# Minibinder variants against the small subunit of nitrite reductase

The target was nitrite reductase, small subunit.

Target sequence: MIANLSTYESVTTEEVKVWFKAGPVHKFPKNGGACIKYKDKQIAVFNFTRQGQWYACQNLCPHKMEMVLSRGMIGEEDRHPKIACPLHKNTFSLKTGENLNGSLDAIATYPVKVEDETVYVGFME

Starting binder sequence: QNYDDPVEGIDEFTVGNDIIALARNKLSGRYVLMNYEKLEEGIYIDEKYGPFDDLEKAKKIYSKVRSVEDLEKVYEETKDHW

Predicted complex (target, then binder):
């Protein structure tokens, strides 16, 4: 695999400096995902409606370098949230970013919160 | 190295509140059709279709698209190529 050219870097809740207003809850498909753009980064945001949880990660899938993770299939195994890339089913943890079914580079993850029916994604800058 | 969104617009047009675009992914070298809308505080990217290896194929499909519904049809017709 060619080296990752992306500058995505994971952010923990403790590191958040900016809560970016991503949009109203209804714009994010129930039990699915959508993509937002923050500055020059595409961010996939997932609405795990059945669990009442939200997760975000880079939209770039490192296998083929396509901006497609928002179109992937979300899932959960042993209460561990995951996203499967729609192209070749490469699967990543939405908590840690680690590739779960291979040796691909980890993806960046970002905190999400919902306040007043509005979704926010956390960034360091 | 490219630290930004690698998707570069080739052409776009507006339908209501949606922007429909033909673009190239600089990292993969492949082409996508997409739609997005601008929200008051953010840009929202709804869907990407493709990717396509061939620019002329992508242009041909793009030239037939007149609405977001047309893009959804393209997705259904091409998703087996993903």
């Amino acid at each position: 695999m060619i080296a990752n050219l992306s500058t995505y870097e994971s952010v923990t809740t403790e590191e958040v400096k900016v809560w970016f207003k991503a949009g109203p809850v209804h714009k994010f498909p129930k039990n699915g995902g959508a993509c937002i753009k923050y500055k020059d980064k595409q961010i996939a945001v997932f609405n795990f409606t059945r669990q009442g949880q939200w997760y975000a990660c880079q939209n770039l899938c490192p296998h083929k370098m396509e901006m497609v993770l928002s179109r992937g299939m979300i899932g959960e195994e042993d209460r561990h949230p995951k996203i499967a890339c729609p192209l070749h089913k490469n699967t990543f943890s939405l908590k840690t970013g680690e590739n779960l079914n291979g040796s691909l580079d980890a993806i960046a993850t970002y905190p999400v919160k919902v306040e007043d029916e509005t979704v926010y994604v956390g960034f360091m800058e | 190295q490219n630290y930004d969104d690698p998707v570069e617009g080739i052409d776009e047009f507006t339908v209501g509140n949606d922007i429909i675009a033909l673009a190239r992914n600089k990292l993969s070298g492949r082409y996508v059709l997409m739609n997005y809308e601008k929200l008051e505080e953010g840009i929202y990217i709804d869907e990407k279709y493709g990717p396509f290896d061939d620019l002329e194929k992508a242009k041909k499909i793009y030239s037939k698209v007149r609405s977001v519904e047309d893009l959804e049809k393209v997705y259904e017709e091409t998703k087996d190529h993903w």

Nothing here was measured; all structures and outcomes came from computational prediction.

Candidate 1. With the starting binder as the template, Ile43→Leu, Glu47→Tyr and Pro51→Ile greatly raised predicted affinity. Binder Ile43, in the fourth strand, had paired its backbone with target Lys37, whereas Leu43 rested against target Phe20 and Ala22. Position 47 traded a salt bridge with target Arg71 for packing on target Ala34 and a hydrogen bond to the target Lys27 backbone. Position 51 stayed against target Glu66. Added nonpolar contact may have helped, but no replacement could be credited alone. All three entered the template.

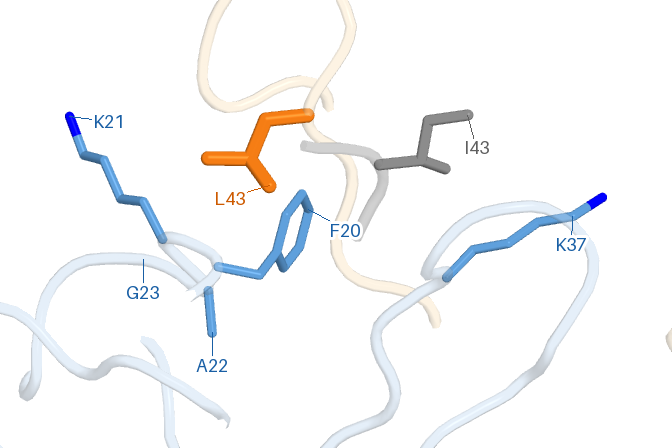
Ile43→Leu near target Phe20, Ala22 and Lys37, with the old side chain gray, the new one orange and target residues blue. Only one of the repeated predictions is pictured each time, with dashes for its possible hydrogen bonds; the text goes by what most predictions agree on, which may be fewer bonds.

Candidate 2. Tried Val7→Leu; binding rose, per model. Both side chains, in the binder's first strand, only grazed target Gln42, so direct contact did not explain the gain. Elsewhere, binder Tyr3 and Tyr47 picked up packing with target Leu5 and Pro29, respectively. Leu7 was carried forward.

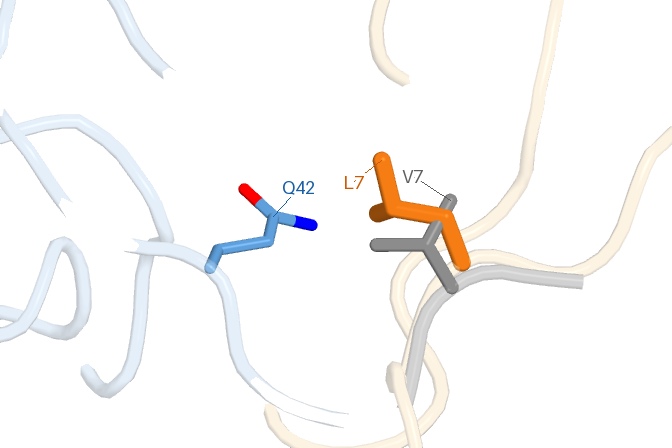
Val7→Leu beside target Gln42.

Candidate 3. The variant with Leu27→Val, Glu37→Lys and Asp46→Glu behaved in the model as a severely compromised binder, with no reliable placement. In the template, binder Leu27 lay against target Met65, Glu37 formed a salt bridge with target Lys27, and Asp46 paired its backbone with target Cys35. Repulsion between the new lysine and target Lys27 was one plausible cause, though not isolated. The template was kept.

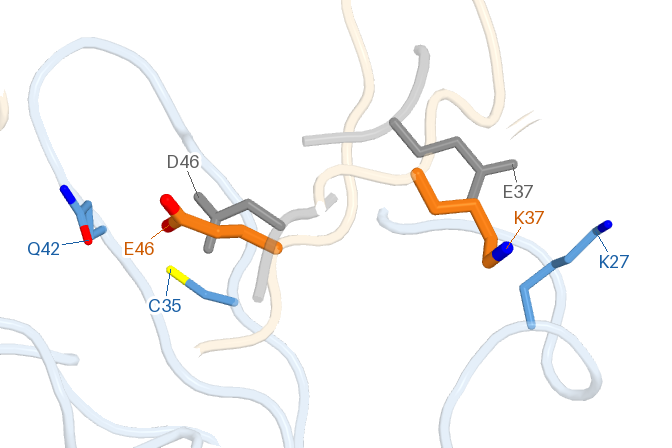
Asp46→Glu and Glu37→Lys with target Lys27, Cys35 and Gln42.

Candidate 4. In silico, the Glu40→His variant's affinity declined steeply relative to the template. Binder Glu40, in the third strand, had formed a salt bridge with target Lys21. Histidine, being mostly neutral, probably could not replace that attraction; it made no lasting contact, and some packing elsewhere disappeared too. Glu40 stayed.

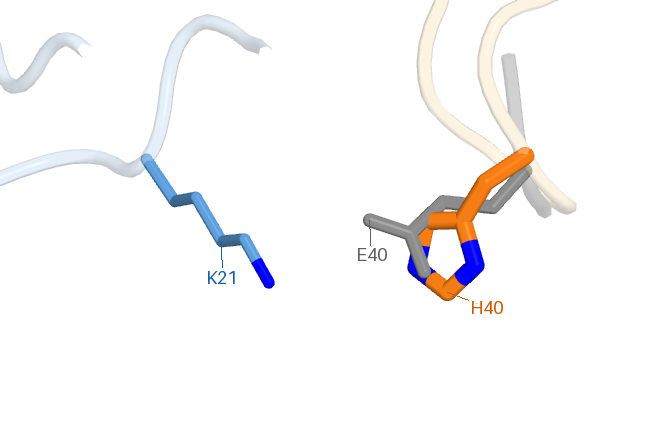
Glu40→His beside target Lys21.

Candidate 5. The short version for Asn25→Tyr: likely much worse binding, by prediction. Binder Asn25, in the second strand, had hydrogen-bonded to target Glu66 and the target Met65 backbone. The variant could not be placed with confidence, perhaps because a bulky ring could not reproduce the small amide's close polar fit. It was dropped.

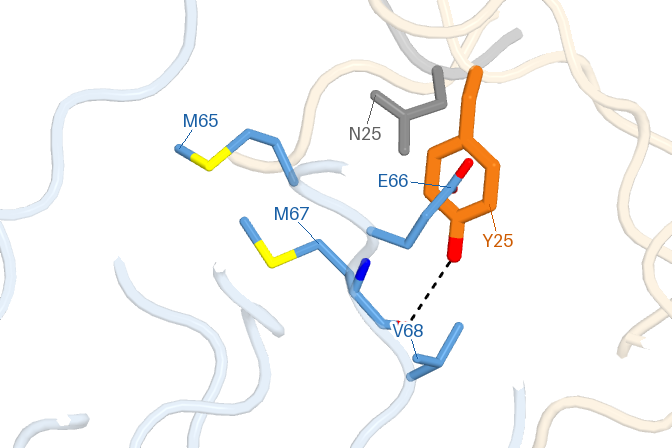
Asn25→Tyr with target Met65, Glu66, Met67 and Val68.

Candidate 6. With the template as the baseline, Asp5→Glu and Asn25→Lys sharply lowered predicted affinity. Binder loop residue Asp5 had formed a salt bridge with target Lys37 and a hydrogen bond with target Gln42. No dependable complex emerged. The longer side chains may have misaligned these bonds or those of binder position 25, despite lysine's charge suiting target Glu66. Neither was kept.

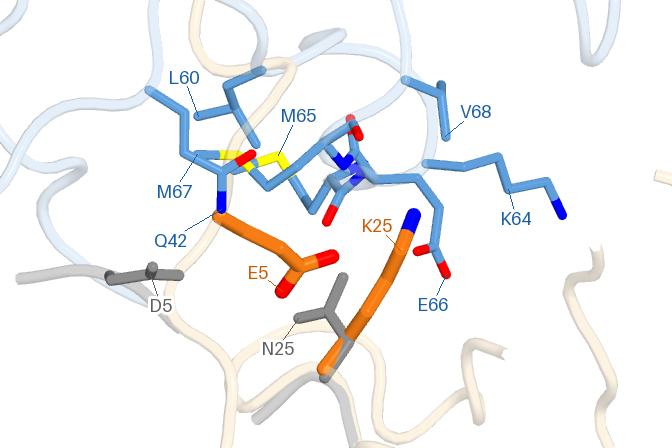
Asp5→Glu and Asn25→Lys, laid onto the template's pose, with target Gln42, Met65 and Glu66.

Candidate 7. Tried Asp4→Asn with Asn25→Arg; binding dropped heavily, per model. Binder Asp4 had sat near the like-charged target Asp40, but any relief from neutralizing it did not yield a credible pose. Losing binder Asn25 was the likelier cause, since every candidate lacking it fared similarly, although this pair was not separated. Both were discarded.

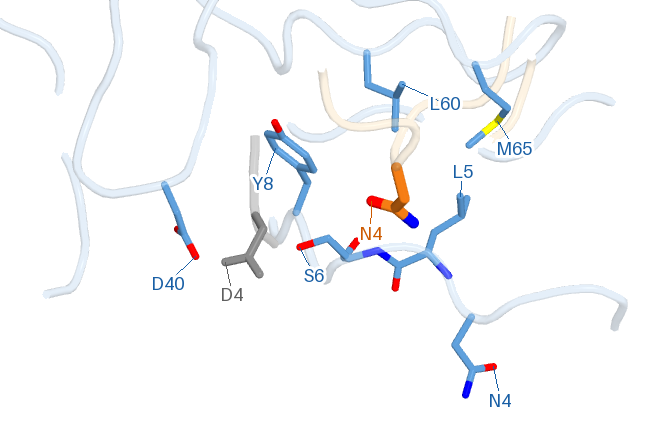
Asp4→Asn, laid onto the template's pose, with target Leu5, Asp40, Leu60 and Met65.

Candidate 8. Variant Asp46→Ala behaved as a binder about equivalent to the template in the prediction. Alanine preserved the backbone hydrogen bond and packing with target Cys35, suggesting that the carboxylate was dispensable. Nearby contacts were exchanged: binder Tyr44 gained backbone pairing with target Lys37, while binder Ile45 left target Lys27 and Ala34. The template was unchanged.

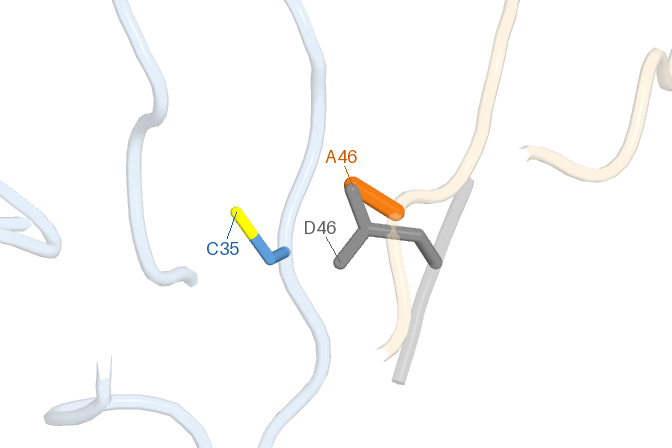
Asp46→Ala beside target Cys35.

Candidate 9. In silico, affinity with Tyr3→Ser and Ser28→Asn was on par with the template. Of these binder loop residues, Ser3 gave up packing on target Leu5, while Asn28 kept a hydrogen bond to target Glu66 and also bonded to the backbone of target Lys64 and Met65. The effects may have cancelled, or both may have been small. Neither was adopted.

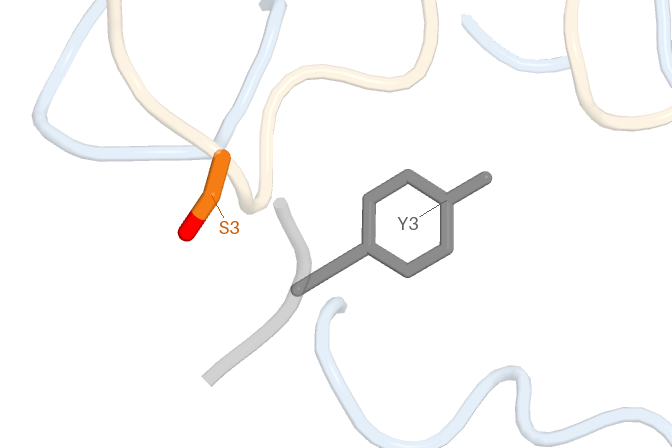
Tyr3→Ser, with the old binder laid onto the new pose and no target residue near enough to draw.

Candidate 10. The short version for Asn2→Lys with Leu39→Phe: worse binding expected. Binder position 2 had no stable contact either way. In the third strand, Leu39 had leaned on target Lys27, whereas Phe39 lay against target Gly23 and Pro24. The flat ring may have fitted this patch less well, though Lys2 could not be cleared. The template stood.

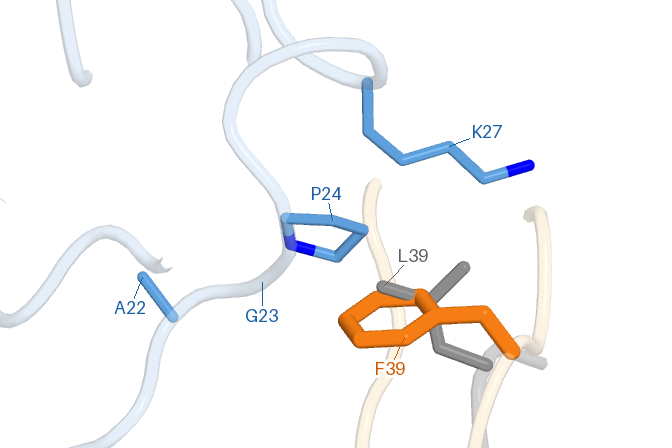
Leu39→Phe with target Ala22, Gly23, Pro24 and Lys27.

Candidate 11. Against the template, Ser28→Phe greatly lowered computed affinity. Binder Ser28 had touched and hydrogen-bonded to target Glu66, and the variant had no trustworthy pose. Phenylalanine is larger than serine or asparagine and lacks their side-chain hydrogen-bond donors, which probably made it unsuitable here. Ser28 stayed.

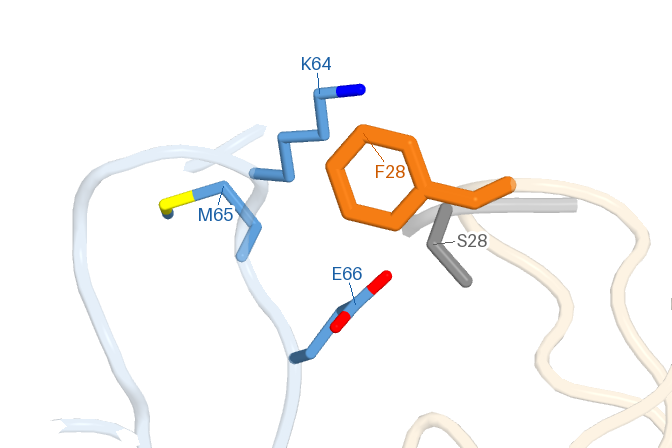
Ser28→Phe with target Lys64, Met65 and Glu66.

Candidate 12. Tried Gln1→Met, Glu37→Ile and Ile45→Phe; binding dropped, per model. Binder Phe45 kept the packing on target Lys27, Phe28 and Ala34 and also reached target Ile36. Binder Met1 and Ile37 made no steady contact, so the salt bridge from position 37 to target Lys27 was gone. That loss may have outweighed the extra packing. None was retained.

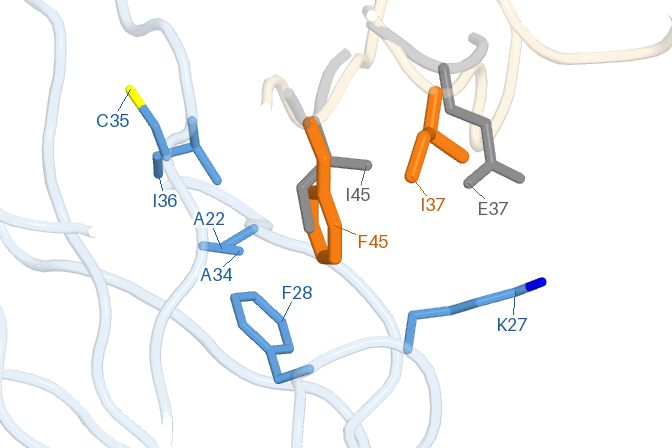
Ile45→Phe and Glu37→Ile with target Lys27, Phe28, Ala34 and Ile36.

Candidate 13. The variant with Gln1→Phe and Asp4→His behaved much like the template in predicted binding. Binder Phe1 found no stable partner. His4 removed the like-charge pairing with target Asp40, packed against target Lys37 and Asp40, and bonded to the target Lys39 backbone. However, binder Asp5 lost its polar bonds to target Lys37 and Gln42, possibly offsetting this. The template was kept.

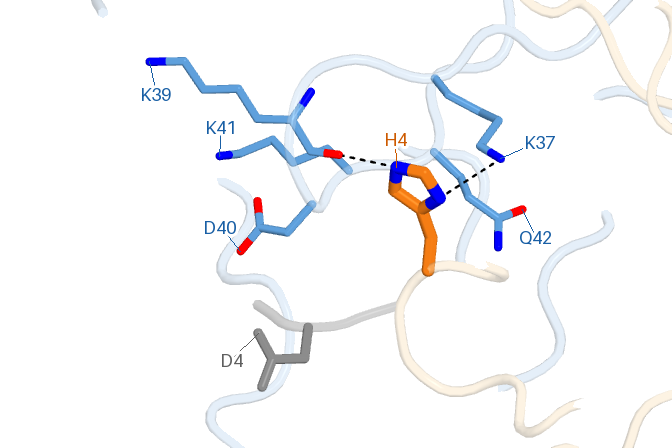
Asp4→His, with the old binder laid onto the new pose, near target Lys37, Lys39, Asp40 and Gln42.

Candidate 14. In silico, affinity with Leu39→Asp and Tyr75→Gln fell far below the template's. Binder position 39 lost its packing on target Lys27, and position 75, in the second helix, went from resting on target Arg71 to scarcely reaching it. The binder shifted, gaining a salt bridge to target Arg71 but losing the one to target Lys21. Either loss of nonpolar surface could have been responsible. Both replacements were dropped.

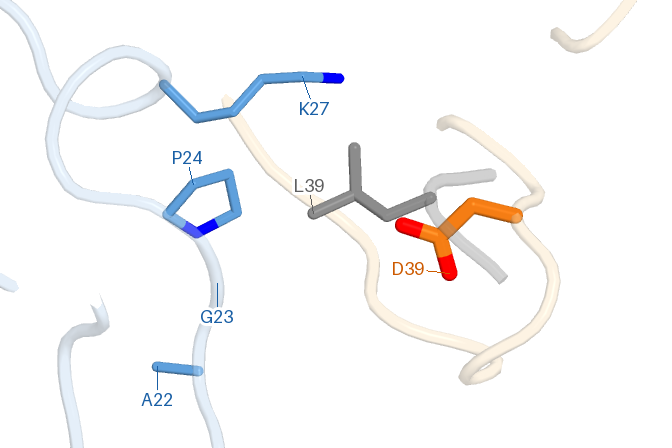
Leu39→Asp with target Ala22, Gly23, Pro24 and Lys27.

Candidate 15. The short version for Asp46→Pro: much worse binding predicted. Binder Pro46 still touched target Cys35, but the backbone hydrogen bond vanished, the pose moved, and the salt bridges to target Lys21 and Lys27 were lost. Proline has no backbone NH and distorts strands; since alanine had been tolerated, broken strand pairing was the probable cause. It was not kept.

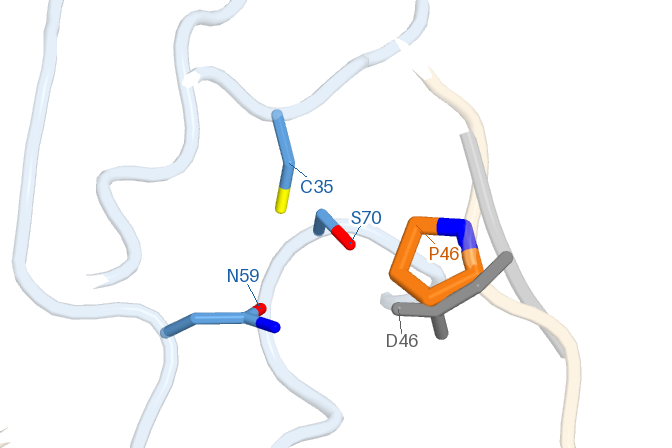
Asp46→Pro, with the old binder laid onto the new pose, near target Cys35, Asn59 and Ser70.

Candidate 16. With the template as the baseline, Trp82→Phe lowered modelled affinity by a wide margin. The binder's terminal tryptophan had spanned target Val68, Arg71 and Leu87, whereas phenylalanine reached only Leu87. The larger indole ring was apparently needed to cover this patch. Trp82 stayed.

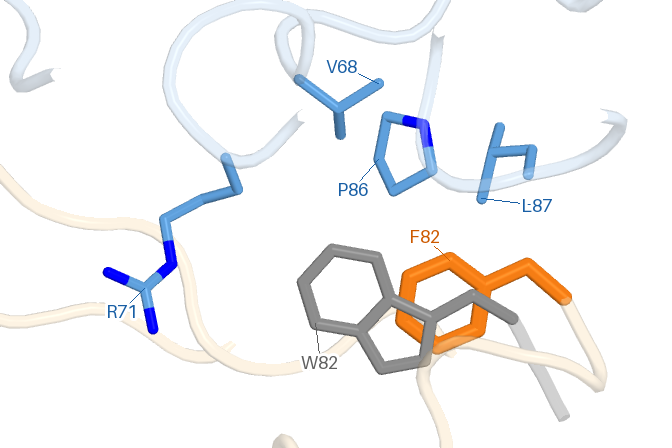
Trp82→Phe with target Val68, Arg71, Pro86 and Leu87.

Candidate 17. Tried Leu43→Asp, Asp46→Lys and Tyr47→Ile; binding plunged, per model, leaving no reliable complex. Binder Leu43 had covered target Phe20 and Ala22, Asp46 had paired with target Cys35, and Tyr47 had packed on target Pro29 and Ala34 while bonding to the target Lys27 backbone. A charge facing the nonpolar patch, a lysine near target Lys37 or the missing ring could each have contributed. All were discarded.

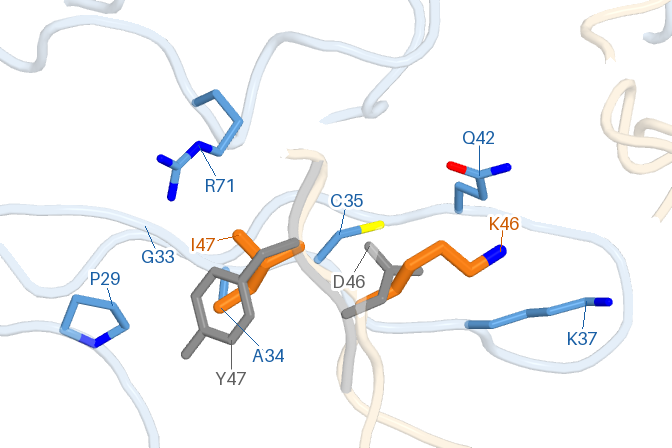
Tyr47→Ile and Asp46→Lys with target Pro29, Ala34, Cys35 and Lys37.

Candidate 18. The variant with Gln1→Ser and Asp46→Val behaved as an improved binder in the model. Binder Val46 kept the backbone bond and packing with target Cys35 and added packing on target Lys37. The pose shifted, and binder Asp4 took over the salt bridge to target Lys37 from binder Asp5. Valine's branched, strand-favoring side chain was a plausible reason, as Ser1 made no lasting contact, but neither was tested alone. Both entered the template.

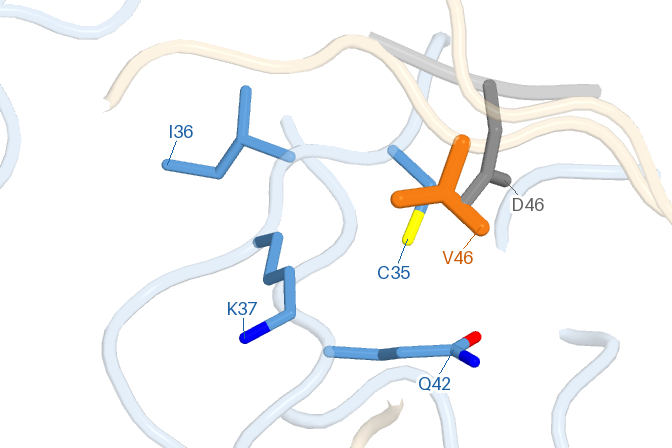
Asp46→Val with target Cys35, Ile36, Lys37 and Gln42.

Candidate 19. In silico, the Arg30→Lys variant's affinity was on par with the template. Binder Arg30, in the third strand, had packed against target Glu66 and formed a salt bridge, while Lys30 hardly reached it. Other binder contacts with that glutamate may have made the bridge expendable. Arg30 was retained.

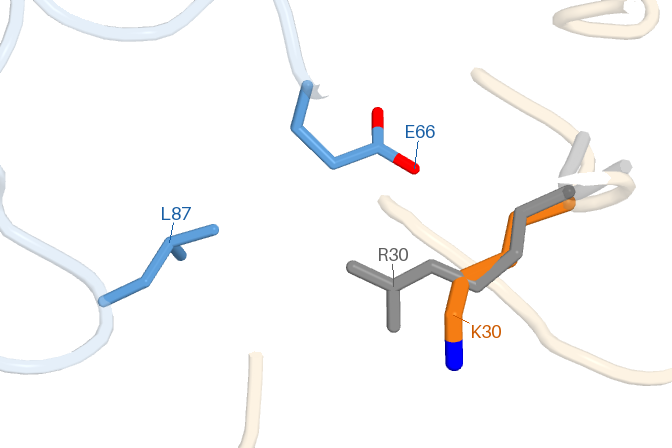
Arg30→Lys with target Glu66 and Leu87.

The best design overall was candidate 18, carrying Gln1→Ser, Val7→Leu, Ile43→Leu, Asp46→Val, Glu47→Tyr and Pro51→Ile. It ranked far above the start in predicted binding, and its interface was modelled with confidence.

Final sequence: SNYDDPLEGIDEFTVGNDIIALARNKLSGRYVLMNYEKLEEGLYIVYKYGIFDDLEKAKKIYSKVRSVEDLEKVYEETKDHW

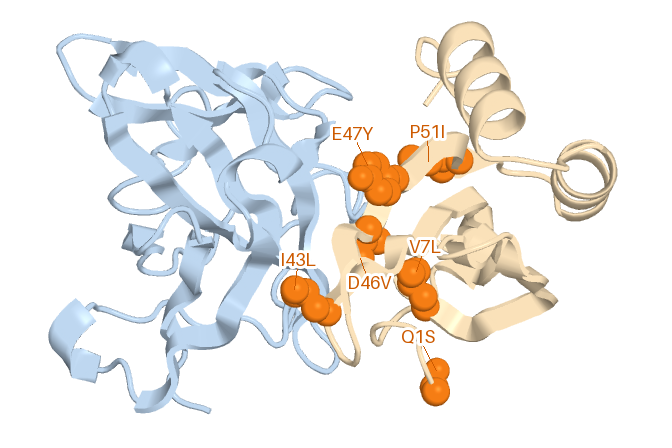
The final complex, with the target pale blue, the binder pale orange and side chains differing from the start as orange spheres.

The predictions favored a binder strand paired with the target's backbone, through Tyr44 to target Lys37 and Val46 to target Cys35. Position 46 accepted aspartate, alanine or valine, with valine in the best design. Nonpolar surface surrounded this pairing: binder Leu43 on target Phe20 and Ala22, Leu39 on target Lys27, Tyr75 on target Arg71, and the large Trp82 ring on target Val68 and Leu87. They also favored acidic residues at binder positions 40 and, less directly shown, 37, facing target Lys21 and Lys27. Beside target Met65 and Glu66, compact hydrogen-bond donors fared best: asparagine at binder position 25 and serine or asparagine at 28.

The clearest things to avoid in the binder were proline at 46, aromatic rings at 25 or 28, loss of the charge at 40 and a smaller ring at 82. Long basic residues at 25 and aspartate at 39 or 43 were also disfavored, though seen only alongside other replacements.